User: The target is spore protease YyaC from Bacillales: MGQHDLWEMSVLGTERKRISGNELISFFQEIRKRHEGDTITFLCIGTDRSTGDALGPLVGSRLEEHGFVNVVGSLSHPCDADNLEQRLAAIPVGHIIVAIDASLGASASVGCYLVSAQPLFPAQSVGYALPAAGHYSVAAVVNVKGPKPYWTLQMTSLYKVMQMAEEITRAIVTAFK

The starting minibinder is: MTKLERLALIRFLMMISVVNSSEERALAASSDGADKDAIRADHQARRERVERNYKAELKEIRQ

Structure prediction before any mutation:
Amino acid sequence: MGQHDLWEMSVLGTERKRISGNELISFFQEIRKRHEGDTITFLCIGTDRSTGDALGPLVGSRLEEHGFVNVVGSLSHPCDADNLEQRLAAIPVGHIIVAIDASLGASASVGCYLVSAQPLFPAQSVGYALPAAGHYSVAAVVNVKGPKPYWTLQMTSLYKVMQMAEEITRAIVTAFK
Amino acid sequence: MTKLERLALIRFLMMISVVNSSEERALAASSDGADKDAIRADHQARRERVERNYKAELKEIRQ
């Protein structure tokens, strides 16, 4: 059983849909519509030390360039596994969090986005549905999931990652600006 | 439950998941039983701190 299967099974309580770049604008527009009057924070997870993991930081830096102020994670200040706990704790409790991260997936999904339109269940032991609010996610499938995911992320085409980051950025800017 | 209370609960659950994931990674990287006991104790303390912060946030929301 490959790491692909284990990773997918570890996502609890969340129904994720595969969408194309063309559908990203609609996804973010629905978030804006549902949360009109709320503050939204983009949590851009990743590191600039790997091309495949740079997706989040690239989006974060581009959003800052477009004048977004509620952005956590950028190329100059990555939000990675070492500091995610601290960075998440610093987000005000009333903010709606939209998480953006790179992912590995099936060959047919490379270049697509796995999105959640429902709250994420972060704790594995929680078996009930949370009220619809408060957390959305976009996982950009940057490469095929195989037996060496760390290596695969490092060898991922930077150009491809930059194109996907631009698609996400443009969709957010279009929906929220 | 108010909207702010729901958002605080969701963030608390996200925080717990982050600590649990950190513990899993640290345990997987460890080869020593005493080191593993220290890792578990540290992460238990972190979960307790997350819970205390959540309770404090709820108190402020309800004022």

Every structure and binding outcome here is a prediction from a modelled interface, not a measurement.

Does Leu7 to Ala with Ile61 to Val make this binder stickier? Leu7, in helix 1, rests on target Gly94 and Ile96; Ile61, in helix 2, has no lasting contact.

Reply: No, it is predicted to be far less sticky. No reliable bound arrangement emerges. Lost leucine packing is a plausible cause, though the pair cannot separate the two mutations.

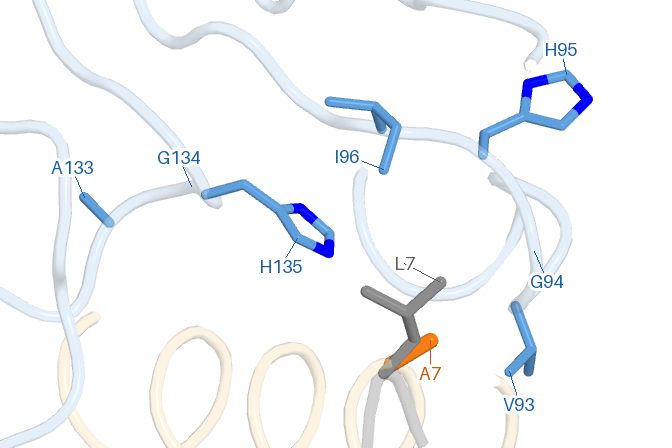
Leu7 to Ala near target Gly94 and Ile96, with the old side chain gray, the new orange and target residues blue. Dashes in these pictures mark polar contacts in a single prediction; only those that persist from model to model count as bonds in the text.

User: Is Leu7 to Gln alone, beside that same patch, favourable?

Reply: No, it is computed to be strongly unfavourable. The binder's placement is again uncertain. A polar amide probably replaces leucine's hydrophobic packing poorly.

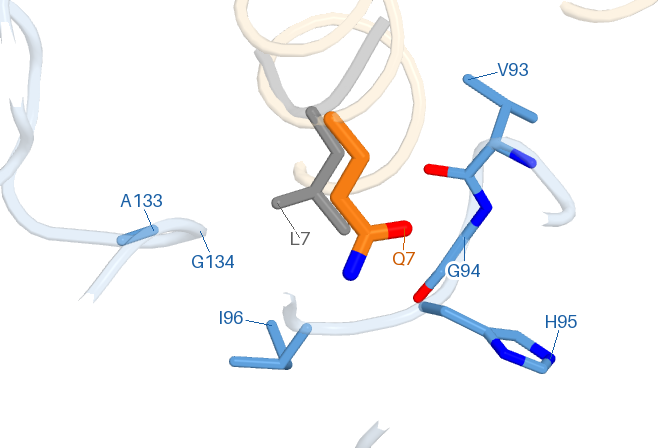
Leu7 to Gln, overlaid on the reference pose near target Gly94 and Ile96.

User: Is Leu9 to Met likely to hurt? This helix 1 leucine only grazes target Tyr128 and Leu130.

Reply: No, predicted binding stays about the same. Methionine finds no stable contact, and binder Ser17 leaves target Pro122. Position 9 seems peripheral, and the start remains the reference.

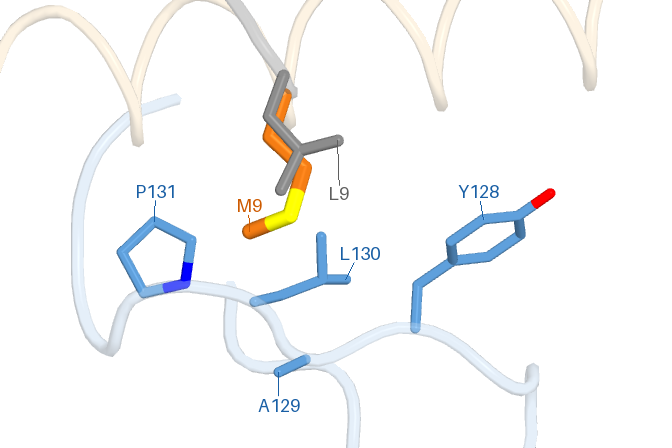
Leu9 to Met near target Tyr128 and Leu130.

User: Weaker or stronger: the binder with Glu24 to Ala and Glu57 to Lys? Glu24, in helix 1, has no regular target contact; Glu57, in helix 2, brushes target Val93.

Reply: Much stronger in the prediction, so this variant becomes the reference. Ala24 stays off the target, while Lys57 packs against Val93. The binder shifts, and its Arg11 trades a backbone hydrogen bond to target Ala89 for one to Leu88. Lysine's long hydrocarbon stem may suit valine, and alanine favours helices, but neither mutation is tested alone.

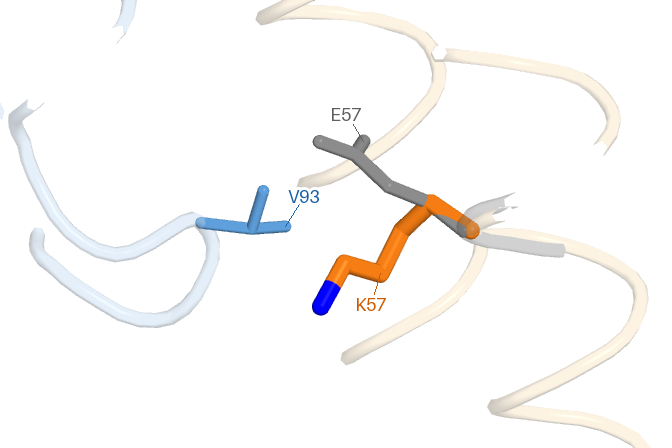
Glu57 to Lys beside target Val93, with the old binder overlaid on the new pose.

User: Does Arg11 to Lys with Arg46 to Lys make the binder stickier? Arg11, in helix 1, hydrogen-bonds to the target backbone at Leu88, Ile91 and Pro92. Arg46, in helix 2, forms a salt bridge with target Glu85.

Reply: No, it is modelled as less sticky. Lys46 keeps the bridge, while Lys11 bonds to Leu88, Ala89 and Ile91. Arginine's broad guanidinium group may span these backbone carbonyls better, although either mutation could be responsible.

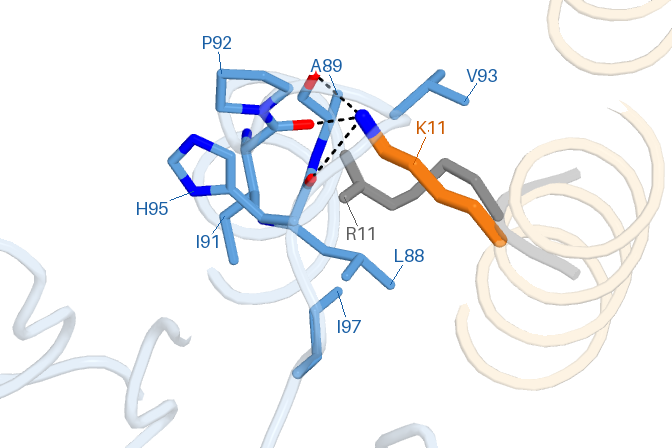
Arg11 to Lys near target Leu88, Ala89, Ile91 and Pro92.

User: Is Leu13 to Phe favourable? This helix 1 residue has no consistent target contact.

Reply: It is predicted to be neutral, so the reference stands. The pose moves, but the ring finds no steady partner, which may explain the result.

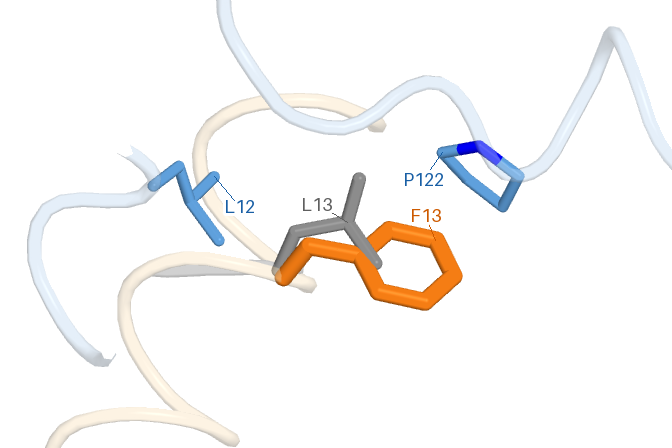
Leu13 to Phe near target Leu12 and Pro122, with the old binder overlaid on the new pose.

User: Is Arg11 to Val likely to hurt? Besides its backbone bonds, the arginine lies against target Leu88 and Ile91.

Reply: Yes, it is expected to hurt badly. No dependable pose results. Valine's short side chain cannot donate hydrogen bonds, so an anchor is probably lost.

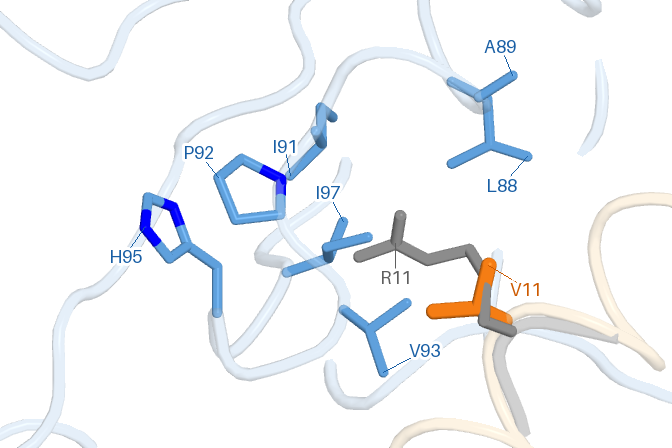
Arg11 to Val, overlaid on the reference pose near target Leu88, Ile91 and Pro92.

User: Weaker or stronger: Leu7 to Gly, where the binder meets target Gly94 and Ile96?

Reply: Far weaker, by prediction. Glycine merely skims target Val93. The shifted binder brings Arg6 onto target Pro131 and Leu13 onto target Leu130, apparently without compensating. As with alanine and glutamine, a sizeable hydrophobic side chain is missing, and glycine may also loosen the helix.

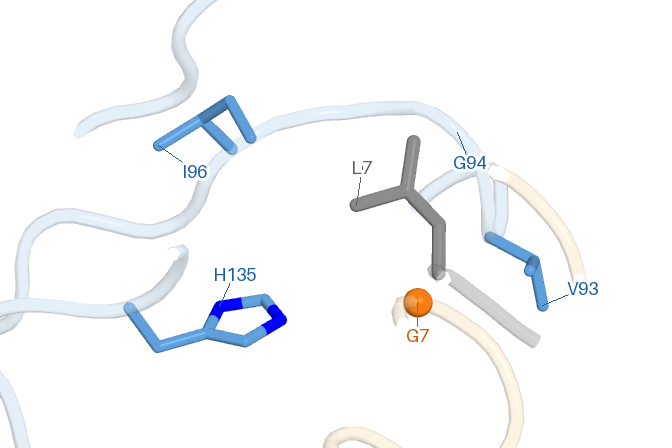
Leu7 to Gly near target Val93, Gly94 and Ile96.

User: Does Ile10 to Tyr make the binder stickier? This helix 1 isoleucine leans on target His135.

Reply: No, it is modelled as about equally sticky and is not kept. Tyrosine touches both Gly134 and His135 in a shifted pose, so extra bulk alone seems to add little.

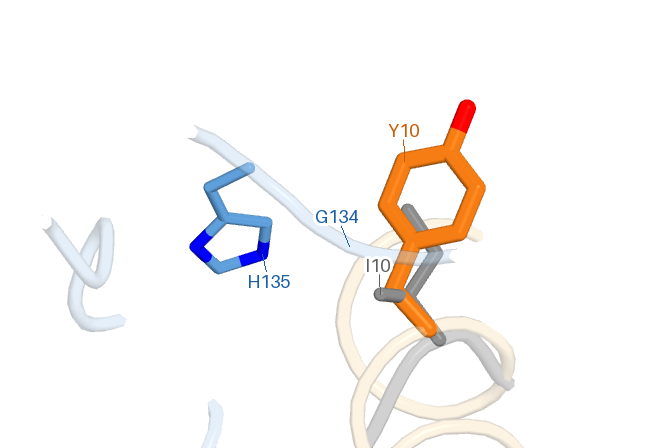
Ile10 to Tyr beside target Gly134 and His135.

User: Is Leu13 to Lys with Arg49 to Phe favourable? Leu13 lacks a steady partner, while Arg49, in helix 2, forms a salt bridge with target Glu85.

Reply: No, the prediction is strongly unfavourable. Phe49 makes no lasting contact, Lys13 just reaches target Phe121, and binder Arg25 gains contact with target Ala81. Losing the salt bridge is a likely cost, but Lys13 may share the blame.

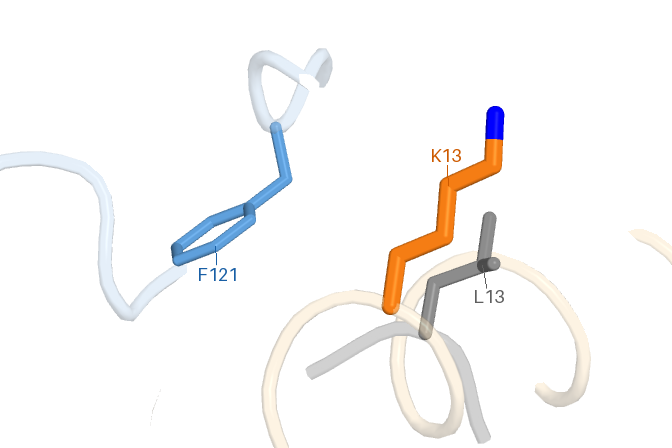
Leu13 to Lys near target Phe121.

User: Is Arg46 to Asn, at the binder's other salt bridge to target Glu85, likely to hurt?

Reply: Yes, computed binding falls sharply. The binder moves, and asparagine scarcely reaches Glu85. Being short and neutral, it presumably cannot replace the charge pairing.

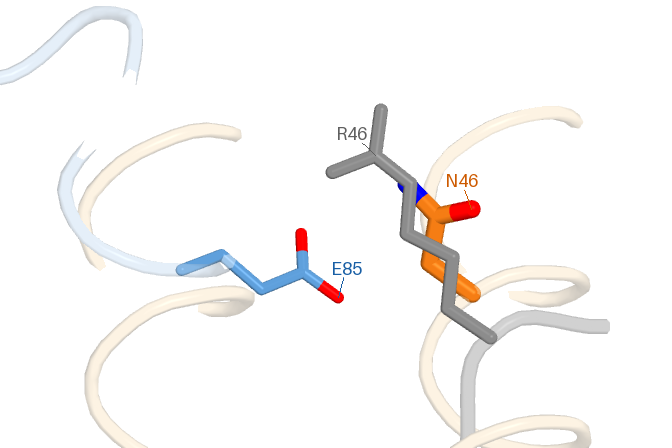
Arg46 to Asn beside target Glu85.

User: Weaker or stronger: Arg11 to Val with Met15 to Leu? Arg11 bonds to the target backbone, and Met15, in helix 1, lies across target Glu85, Leu88 and Ala89.

Reply: Predicted binding is far weaker, with no trustworthy placement. Val11 alone already does that, so this variant says little about Leu15.

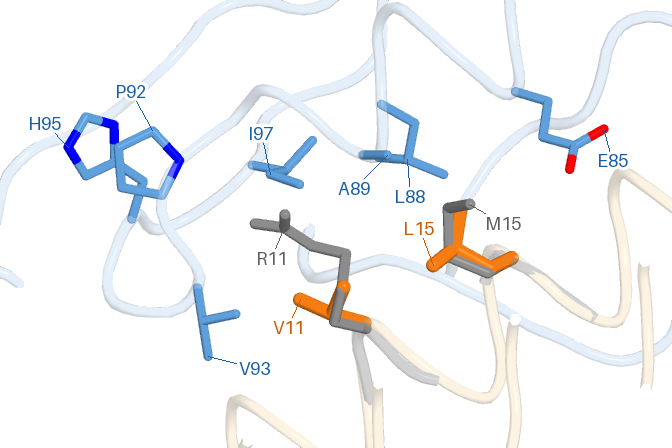
Arg11 to Val and Met15 to Leu, overlaid on the reference pose near target Glu85, Leu88 and Ala89.

User: Does Met15 to Phe alone, on that same stretch of target helix, make the binder stickier?

Reply: No, it is expected to be much less sticky. Phenylalanine touches the same residues, and binder Arg11 adds packing on target Val93, so the contacts do not explain the loss. The pose shifts, perhaps because a rigid ring fits less readily than flexible methionine.

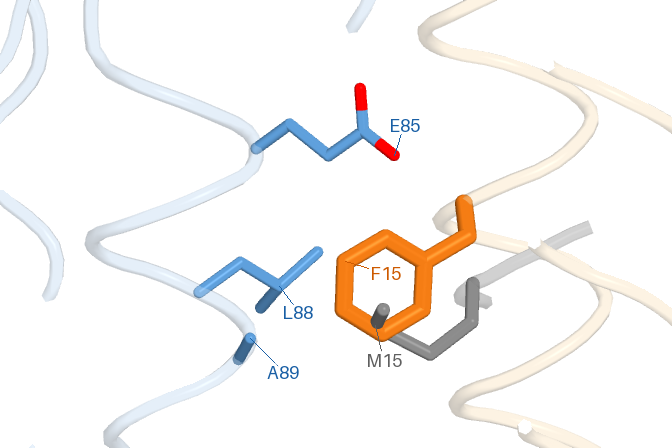
Met15 to Phe against target Glu85, Leu88 and Ala89.

User: Is Arg11 to Ile with Val19 to Asn favourable? Arg11 holds the backbone of target Leu88, Ile91 and Pro92; Val19, in helix 1, lightly touches target Glu85.

Reply: No, it is modelled as very unfavourable. No convincing complex emerges. Isoleucine, like valine, cannot make arginine's hydrogen bonds, a likely cause, though Asn19 may contribute.

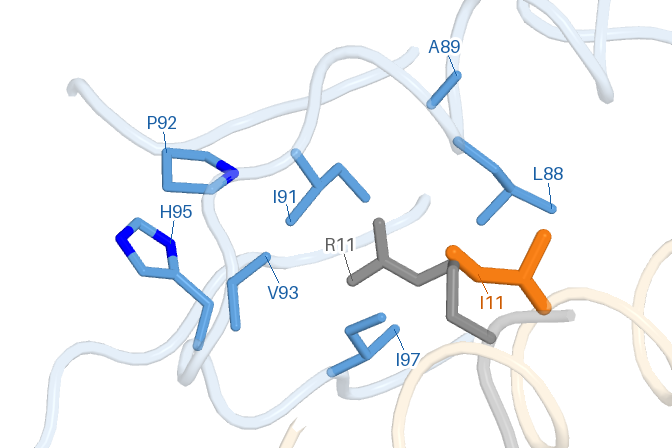
Arg11 to Ile near target Leu88, Ile91 and Pro92.

User: Is Ile10 to Glu likely to hurt, where the binder rests on target His135?

Reply: No, it is predicted to help, and this variant becomes the reference. Glutamate packs against target Gln118 and His135 and hydrogen-bonds to the histidine. The pose shifts, taking binder Met14 off target Leu88 and Ile97. The hydrogen bond, which neither isoleucine nor tyrosine makes here, may account for the gain.

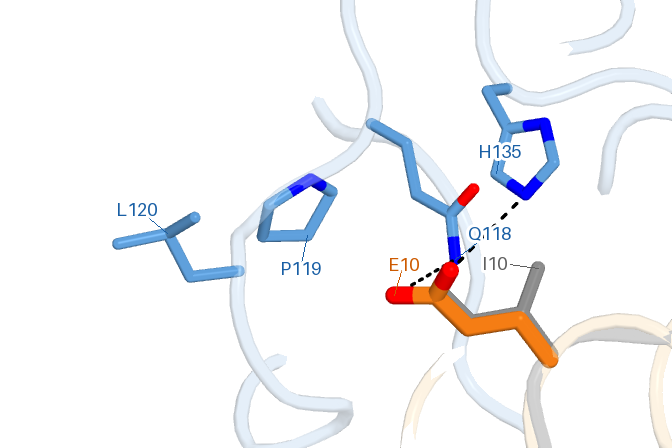
Ile10 to Glu near target Gln118 and His135, with the old binder overlaid on the new pose.

User: Weaker or stronger: Arg11 to Met? In this reference, the arginine still bonds to target Leu88, Ile91 and Pro92.

Reply: Weaker, as modelled. The binder shifts, and its Met11 and Met14 both touch Leu88, but the backbone bonds are gone. A long, flexible chain seems to preserve some of arginine's packing without replacing its polar tip.

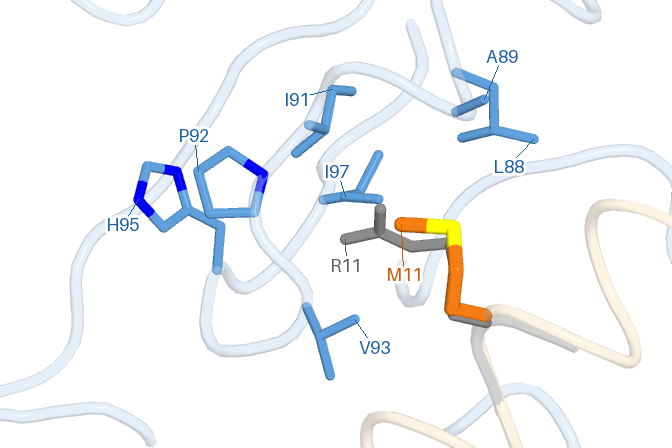
Arg11 to Met near target Leu88, Ile91 and Pro92.

User: Which variant ranks best overall?

Reply: The one carrying Ile10 to Glu, Glu24 to Ala and Glu57 to Lys. It is predicted to bind far better than the start, with a confidently modelled interface.

Its sequence is: MTKLERLALERFLMMISVVNSSEARALAASSDGADKDAIRADHQARRERVERNYKAKLKEIRQ

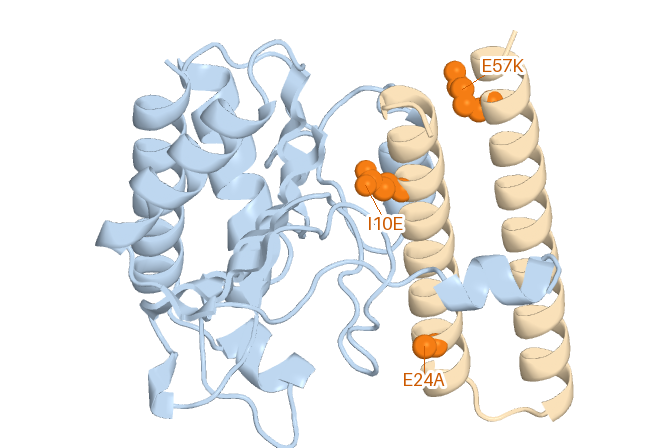
The final complex, with the target pale blue, the binder pale orange and side chains that differ from the start as orange spheres.

User: What does this target want from a binder?

Reply: On helix 1, the predictions favour hydrophobic Leu7 against target Gly94 and His135, a hydrogen-bonding Glu10 at His135, and Arg11 reaching the backbone of target Leu88, Ile91 and Pro92. Flexible Met15 suits the target helix at Glu85, Leu88 and Ala89. Binder Met14 and Val18 add packing, and Lys3 pairs with target Asp38, though none of these is varied.

On helix 2, they favour long, positive side chains at 46 and 49 facing target Glu85. Lys57 on target Val93 is supported only together with Ala24.

They argue against small or polar residues at binder position 7, replacing Arg11 (especially with a branched hydrophobic residue), phenylalanine at 15, and removing the charges that meet Glu85. Swapping one hydrophobic residue for another at 9 or 13 makes little predicted difference.